Biochemist: Which surface of the target, an integrase from Gammaproteobacteria, does this antibody Fv cover?

The target sequence is: MKPLLLEIHRITNGYARKGGKDNRAQQQRRMLAFGEFCIAQGAHSLGQVGGKHVIRYYRSEPMAELSDRTREAHYYALKQLWKLAEKQGCPPKPFTAERRQLPKQNR

The starting antibody is: VH: EVQLVESGAEVVKPGASVKMSCKASGYTFTDHIMHWIKQTPGQGLEWIGAIVPRYDITSYTQKFKVKATLTSDKSSSTAYMQLSSLTSEDSAVYFCARDGDNGDWSLAYWGQGTSVTVSS VL: DIVMTQSPASLTVSLGQRATISCRASKSVYRLKKHRLHWYQQRPGQPPKLLIYLASNLASGVPARFNGSGSGTDFTLNIHPVEEEDAATYYCQHSVEVPLTFGSGTKLEIK

Folding the sequences together gives this model.
Amino acid sequence: MKPLLLEIHRITNGYARKGGKDNRAQQQRRMLAFGEFCIAQGAHSLGQVGGKHVIRYYRSEPMAELSDRTREAHYYALKQLWKLAEKQGCPPKPFTAERRQLPKQNR
Amino acid sequence: EVQLVESGAEVVKPGASVKMSCKASGYTFTDHIMHWIKQTPGQGLEWIGAIVPRYDITSYTQKFKVKATLTSDKSSSTAYMQLSSLTSEDSAVYFCARDGDNGDWSLAYWGQGTSVTVSS
Amino acid sequence: DIVMTQSPASLTVSLGQRATISCRASKSVYRLKKHRLHWYQQRPGQPPKLLIYLASNLASGVPARFNGSGSGTDFTLNIHPVEEEDAATYYCQHSVEVPLTFGSGTKLEIK
Repeated sequence: MKPLLLEIHRITNGYARKGGKDNRAQQQRRMLAFGEFCIAQGAHSLGQVGGKHVIRYYRSEPMAELSDRTREAHYYALKQLWKLAEKQGCPPKPFTAERRQLPKQNR
Repeated sequence: EVQLVESGAEVVKPGASVKMSCKASGYTFTDHIMHWIKQTPGQGLEWIGAIVPRYDITSYTQKFKVKATLTSDKSSSTAYMQLSSLTSEDSAVYFCARDGDNGDWSLAYWGQGTSVTVSS
Repeated sequence: DIVMTQSPASLTVSLGQRATISCRASKSVYRLKKHRLHWYQQRPGQPPKLLIYLASNLASGVPARFNGSGSGTDFTLNIHPVEEEDAATYYCQHSVEVPLTFGSGTKLEIK
């Protein structure tokens, strides 16, 4: 049972479909991908989802292998999710692949 | 015009399975959630679960998690529900219903119902 | 699961009078600034029909003699003036969380 994914779809469907642009549909897919990650972390509702999940998501292997542009697109999707879910503030920003790799690879 | 047309009545034996359909028209099938509801005289209306056809996301009331399986076919705009290991308690009318335009999970459009009778 | 309690189970109302149907939720259905409570009418042999969504908004094509009110856990459907075509069973339903649940129904008869 995946009630978190249904919750995300419920609050975002108007945004994703009434805008008439494929970009909003892609943002919803990214919101749902984040939701799947949060389920794997033990979250069952949007109330249980916070900045710690976002940070873990950026550090997950699938996300860490994506380009900086693609990770940033996920950030903008999560920023919109925060707005639609009426969460306080903004989600944490992603770190760049360049910054992540330089400290670890040179050591 | 939004329409949901369900498959015809089923008379089946205990232990069997049935698969019913809900053909949607008049809207973009992948833009909305399809819900399934059971109606009996003694239990009234019970939400079975829902499917999001665009993403194949499903969720069920715990009572129905093993009993029901929700699927959809985007190419034919049809949602399906399979009920397994039927008993007399599964005799009911089963509705499909689509959510409203605001994503509030009001059930704005309903199929005509599929009657299932489980008898020996 | 949220338990939805309707009262009365049945009522009989004279043509032109007021019918009042109550729905109580076992926990608040207020979420994201909206009362996620909906009302349905079901005539015999027909599927349910949405009357009221989000506690107080009339669904498309529903006459203004139907009125929804309430907040939190306590909600009311009023029908005034009652007409012969209103003979049906009425259900409340919440959508604040999964699973969605319905009230047990209220049968309205017209005398």

Structural biologist: A mostly helical patch, running from Pro3 to Arg17 and taking in Gln28, Arg29, Leu32 and the loop residue Glu86. All structures and outcomes here are computed predictions, judged at the interface rather than measured. Numbering is sequential along each chain, and each design is compared with the best so far, the template.

Biochemist: What does heavy-chain p.Ser59Tyr do to the strength of the complex?

Structural biologist: It is predicted to weaken it greatly. This CDR-H2 serine rests against target Leu6, and with tyrosine the antibody cannot be placed reliably. The site may lack room for a ring.

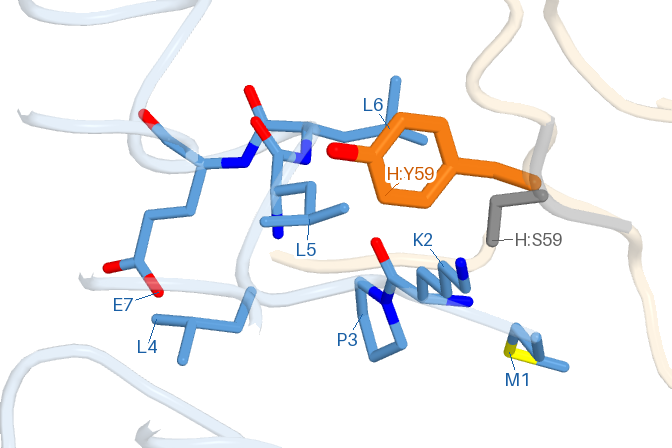
Heavy-chain p.Ser59Tyr is overlaid on the template's pose, with the old side chain gray, the new one orange and target residues Met1 to Glu7 blue. Each close-up shows one of several predicted models, with close polar atoms joined by dashes; the text goes by what most predictions agree on, which may be fewer bonds.

Biochemist: Is the light-chain p.Leu32Val design a poorer binder than the template?

Structural biologist: Yes, poorer in the prediction. The CDR-L1 leucine lies against target Glu86, while the valine design has no dependable binding geometry. Valine is shorter and perhaps cannot reach as well.

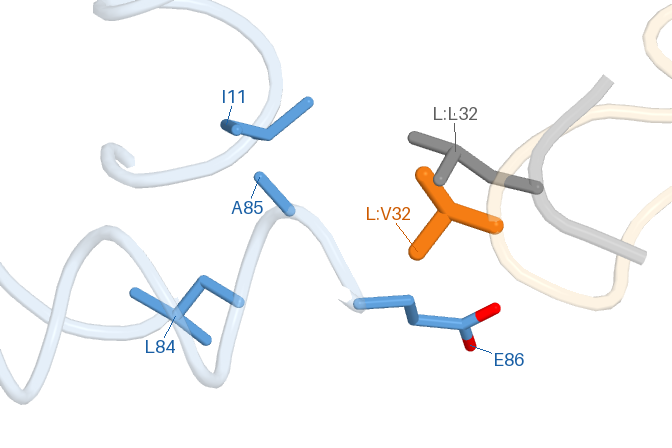
Light-chain p.Leu32Val is shown with target Ile11, Leu84, Ala85 and Glu86.

Biochemist: Does heavy-chain p.Tyr55Glu leave the target more firmly bound?

Structural biologist: No, far less firmly, as modelled. This CDR-H2 tyrosine nestles among target His9, Gln28, Arg29 and Leu32 and hydrogen-bonds to Gln28. Glutamate yields no trustworthy arrangement. A flexible acid probably cannot replace that broad ring, even with Arg29 nearby.

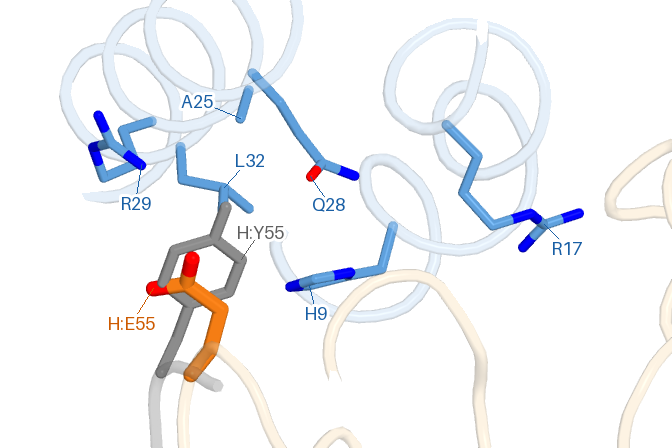
Heavy-chain p.Tyr55Glu is shown with target His9, Gln28, Arg29 and Leu32.

Biochemist: Is light-chain p.Lys33Arg a stronger binder than the template, or a weaker one?

Structural biologist: Neither; predicted binding is equivalent. The CDR-L1 lysine touches target Glu86, and arginine forms a salt bridge with it. The cost of shedding water may offset that pairing. Lysine stays.

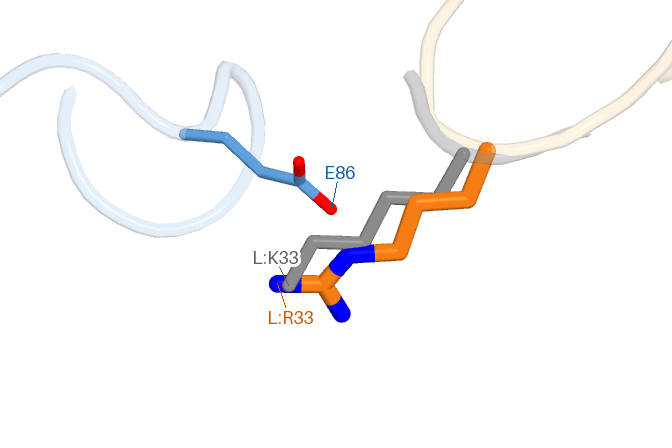
Light-chain p.Lys33Arg is shown with target Glu86.

Biochemist: Does heavy-chain p.Ile33Tyr tend to improve or spoil binding?

Structural biologist: It is expected to spoil it. The CDR-H1 isoleucine touches target His9. Tyrosine contacts Leu6, His9 and Arg10, hydrogen-bonding to the His9 side chain and the backbone of both His9 and Arg10. Elsewhere, light-chain Lys33 loses target Glu86, and light-chain Arg36 no longer sits near the like-charged target Arg10. The ring may shift the antibody at a cost exceeding these gains.

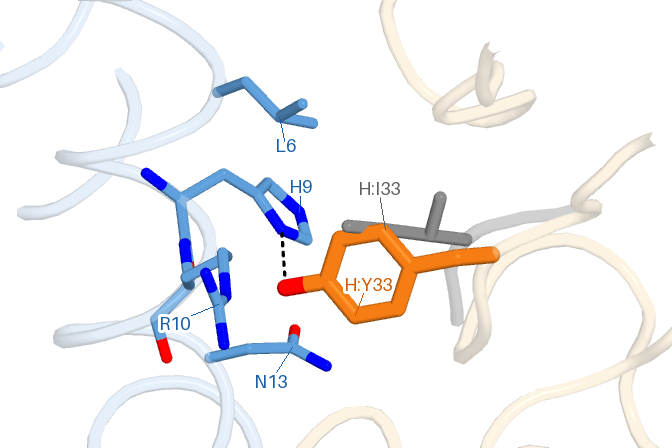
Heavy-chain p.Ile33Tyr is shown with target Leu6, His9, Arg10 and Asn13.

Biochemist: Which direction does binding move with heavy-chain p.Asp31Glu?

Structural biologist: Downward, by prediction. Either acid at this CDR-H1 position leans on target Arg17 and hydrogen-bonds through its backbone to Asn13, so the contacts don't explain the loss.

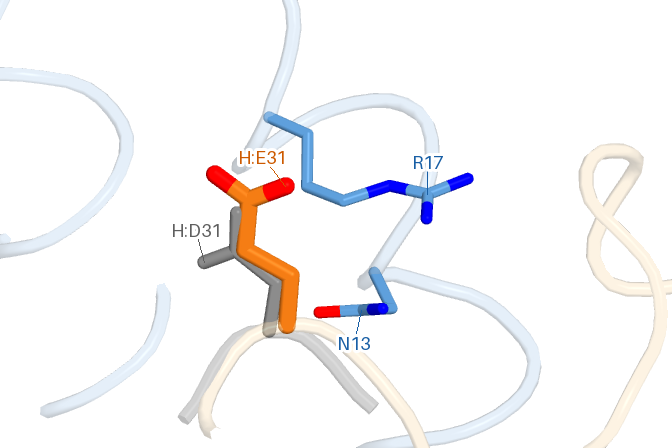
Heavy-chain p.Asp31Glu is shown with target Asn13 and Arg17.

Biochemist: What does heavy-chain p.Asp101Tyr do to the complex?

Structural biologist: It strengthens it in the prediction, and this design becomes the template. The CDR-H3 aspartate has no consistent partner on the target, whereas tyrosine lies against Lys18. Heavy-chain Gly103 also gains a backbone hydrogen bond to target Arg10. A ring suits lysine's hydrocarbon stem, and it may help settle the loop.

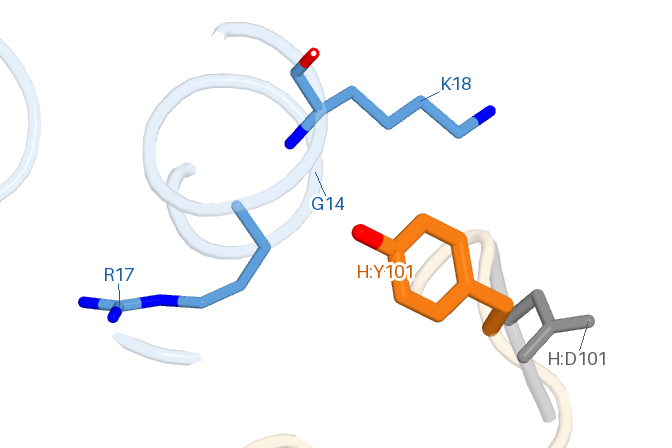
Heavy-chain p.Asp101Tyr is shown with target Gly14, Arg17 and Lys18.

Biochemist: Is heavy-chain p.Gly103Asp a poorer binder than this new template?

Structural biologist: No, it is computed to be about equivalent. Aspartate keeps the backbone hydrogen bond to target Arg10 and also presses against that residue. Meanwhile heavy-chain Arg54 parts from target Arg17, losing both a contact and a likely repulsion. These changes may cancel, and glycine stays.

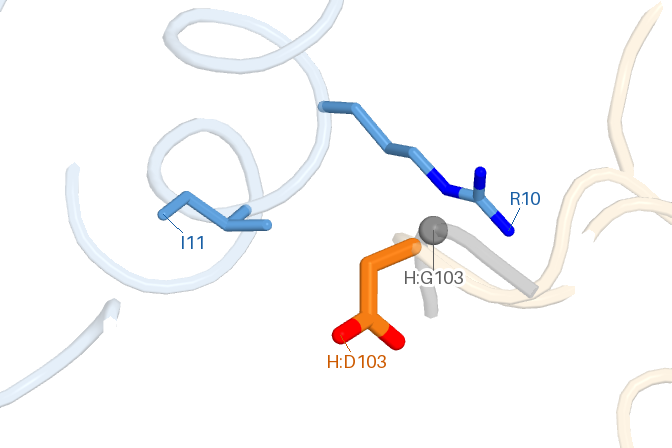
Heavy-chain p.Gly103Asp is shown with target Arg10 and Ile11.

Biochemist: I'm curious whether heavy-chain p.Val52Asn holds the target more firmly.

Structural biologist: No, much less firmly, as predicted. The CDR-H2 valine sits against target His9, and the asparagine design cannot be positioned with confidence. A polar amide probably matches that ring less well than a branched hydrocarbon does.

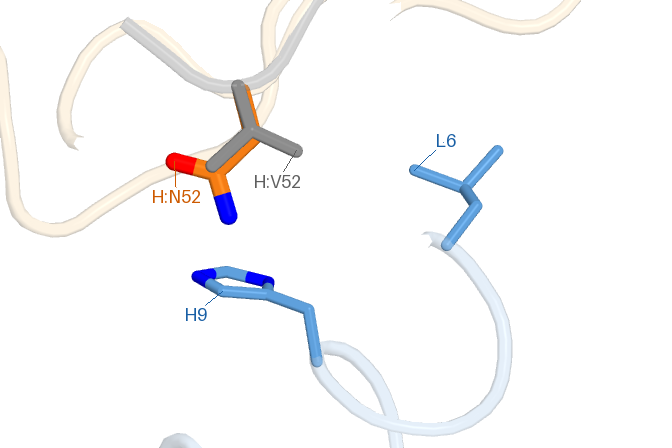
Heavy-chain p.Val52Asn is overlaid on the template's pose beside target Leu6 and His9.

Biochemist: Which better describes light-chain p.Arg31Tyr, stronger or weaker?

Structural biologist: Far stronger in the prediction, so the replacement joins the template. The CDR-L1 arginine makes a salt bridge with target Glu7 but sits near the positive Arg10. Tyrosine hydrogen-bonds to Glu7, and heavy-chain Asp31 gains a salt bridge with target Arg17. A neutral ring plausibly fills the site and reaches Glu7 without repelling Arg10.

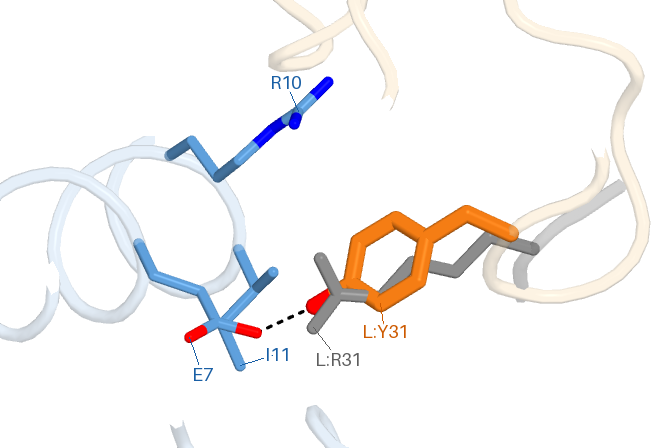
Light-chain p.Arg31Tyr is shown with target Glu7, Arg10 and Ile11.

Biochemist: Does light-chain p.Tyr31Lys improve or spoil binding?

Structural biologist: It spoils predicted binding badly. Lysine exchanges the hydrogen bond to target Glu7 for a salt bridge. Losing the ring and restoring positive charge near target Arg10 probably outweigh that attraction.

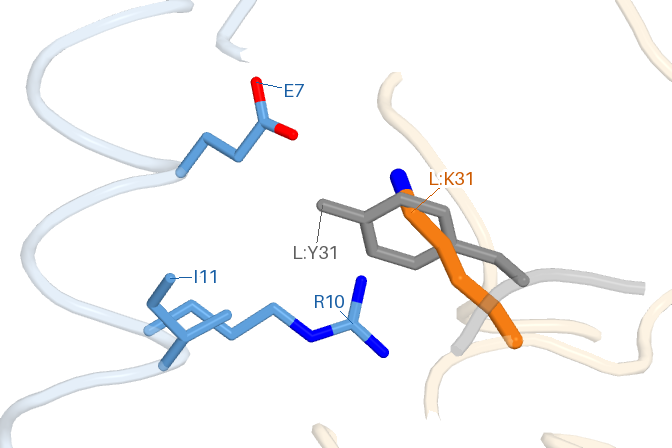
Light-chain p.Tyr31Lys is shown with target Glu7, Arg10 and Ile11.

Biochemist: Which way does binding move with heavy-chain p.Ile57Tyr?

Structural biologist: Downward, as modelled. Both side chains at this CDR-H2 position meet target Leu5 and Leu32, so the contacts offer no explanation. Isoleucine may simply fit those leucines better.

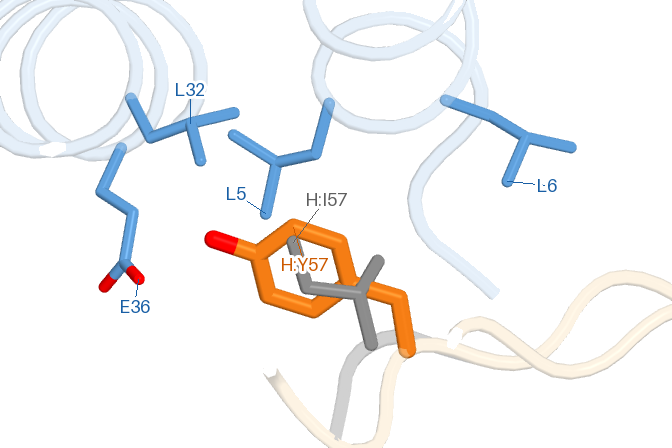
Heavy-chain p.Ile57Tyr is shown with target Leu5, Leu6, Leu32 and Glu36.

Biochemist: What does light-chain p.Tyr31Asn do to the strength of the complex?

Structural biologist: It is predicted to weaken it sharply. Asparagine hydrogen-bonds to target Arg10 instead of Glu7. The heavy chain also loses Asp31's salt bridge to target Arg17 and Gly103's bond to target Arg10, while light-chain Lys33 leaves target Glu86. Neutrality alone seems insufficient; size and reach probably matter too.

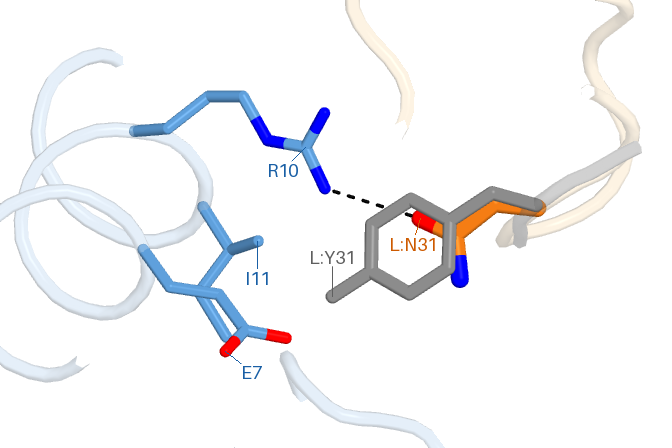
Light-chain p.Tyr31Asn is shown with target Glu7, Arg10 and Ile11.

Biochemist: Is heavy-chain p.Ser59Met a poorer binder than the template?

Structural biologist: Yes, far poorer by prediction. Serine touches target Leu6, but methionine gives no reliable complex. Since a flexible chain fares as badly as tyrosine, bulk is the likely problem.

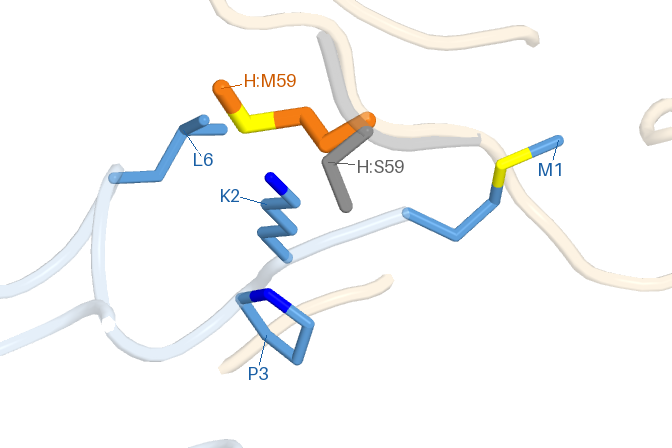
Heavy-chain p.Ser59Met is overlaid on the template's pose beside target Met1, Lys2, Pro3 and Leu6.

Biochemist: Does light-chain p.Tyr31Phe leave the target bound more firmly?

Structural biologist: No, less firmly in the model. Without the hydroxyl, the bond to target Glu7 disappears, and the ring rests on Arg10. The loss is smaller than with lysine or asparagine, suggesting that ring and hydroxyl both contribute.

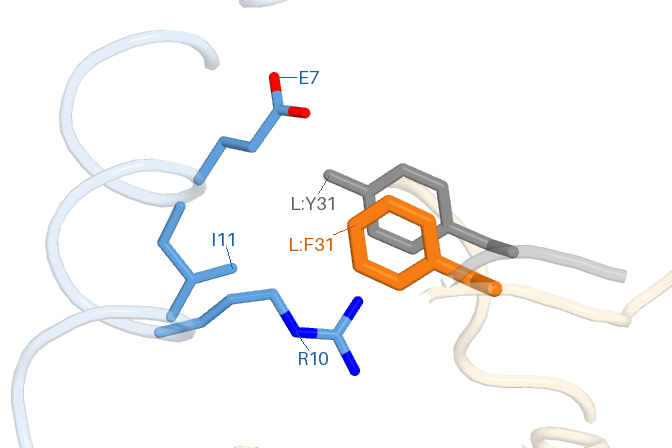
Light-chain p.Tyr31Phe is shown with target Glu7, Arg10 and Ile11.

Biochemist: Is heavy-chain p.Tyr55Ser a stronger binder or a weaker one?

Structural biologist: A much weaker one, as computed. Tyrosine spans target His9, Gln28, Arg29 and Leu32, whereas serine leaves the binding geometry uncertain. It keeps a hydroxyl but presumably can neither reach Gln28 nor fill the ring's space.

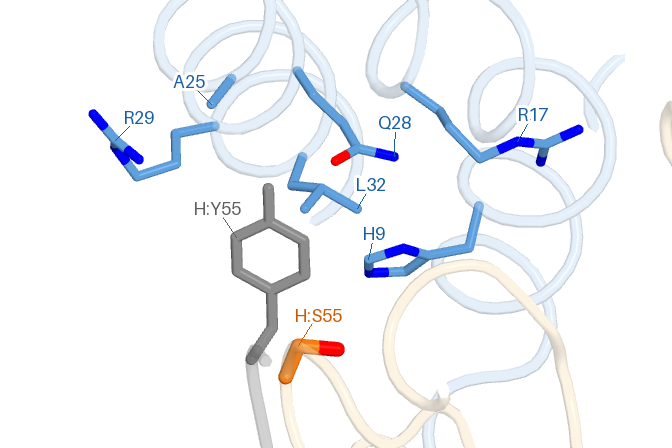
Heavy-chain p.Tyr55Ser is shown with target His9, Gln28, Arg29 and Leu32.

Biochemist: Does heavy-chain p.Val52Ala tend to improve or spoil binding?

Structural biologist: It is expected to spoil it severely. Valine contacts target His9, and no convincing placement emerges with alanine. Together with the asparagine result, this suggests a need for both nonpolar character and sufficient bulk.

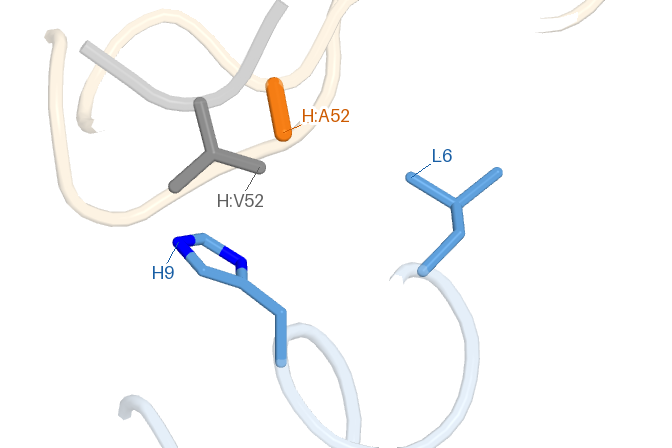
Heavy-chain p.Val52Ala is shown with target Leu6 and His9.

Biochemist: Which design is best overall?

Structural biologist: Heavy-chain p.Asp101Tyr + light-chain p.Arg31Tyr. Its predicted binding is far better than the starting antibody's, and its interface is modelled with moderate confidence.

Its sequence is: VH: EVQLVESGAEVVKPGASVKMSCKASGYTFTDHIMHWIKQTPGQGLEWIGAIVPRYDITSYTQKFKVKATLTSDKSSSTAYMQLSSLTSEDSAVYFCARDGYNGDWSLAYWGQGTSVTVSS VL: DIVMTQSPASLTVSLGQRATISCRASKSVYYLKKHRLHWYQQRPGQPPKLLIYLASNLASGVPARFNGSGSGTDFTLNIHPVEEEDAATYYCQHSVEVPLTFGSGTKLEIK

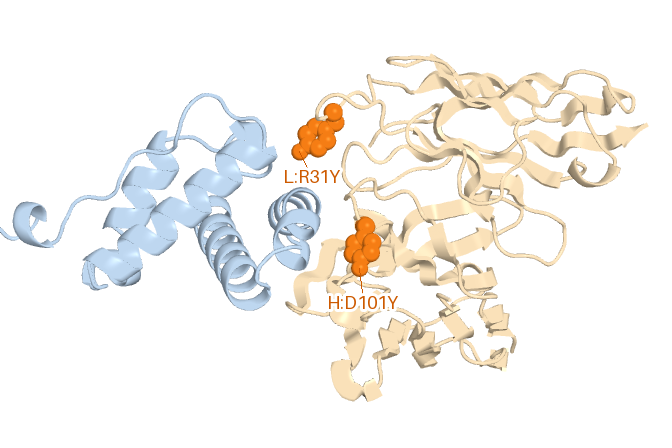
The whole complex shows the target in pale blue and the antibody in pale orange, with heavy-chain p.Asp101Tyr + light-chain p.Arg31Tyr as orange spheres.

Biochemist: So what does this target want from a binder?

Structural biologist: The predictions favor a closely fitted heavy-chain CDR-H2: Val52 against target His9, aromatic Tyr55 reaching target Gln28, aliphatic Ile57 on target Leu5 and Leu32, and small Ser59 beside target Leu6. Elsewhere in the heavy chain they prefer Asp31 by target Arg17, isoleucine over tyrosine at 33, and tyrosine over aspartate at 101. Heavy-chain Trp105 covers target Leu6 and Arg10, though no replacement tests it.

In the light chain they favor Tyr31, a neutral ring that hydrogen-bonds to target Glu7, with Leu32 and either lysine or arginine at 33 facing target Glu86. They argue against a positive or short side chain at light-chain 31, added bulk at heavy-chain 59, a smaller or polar residue at heavy-chain 52, and losing the ring at heavy-chain 55.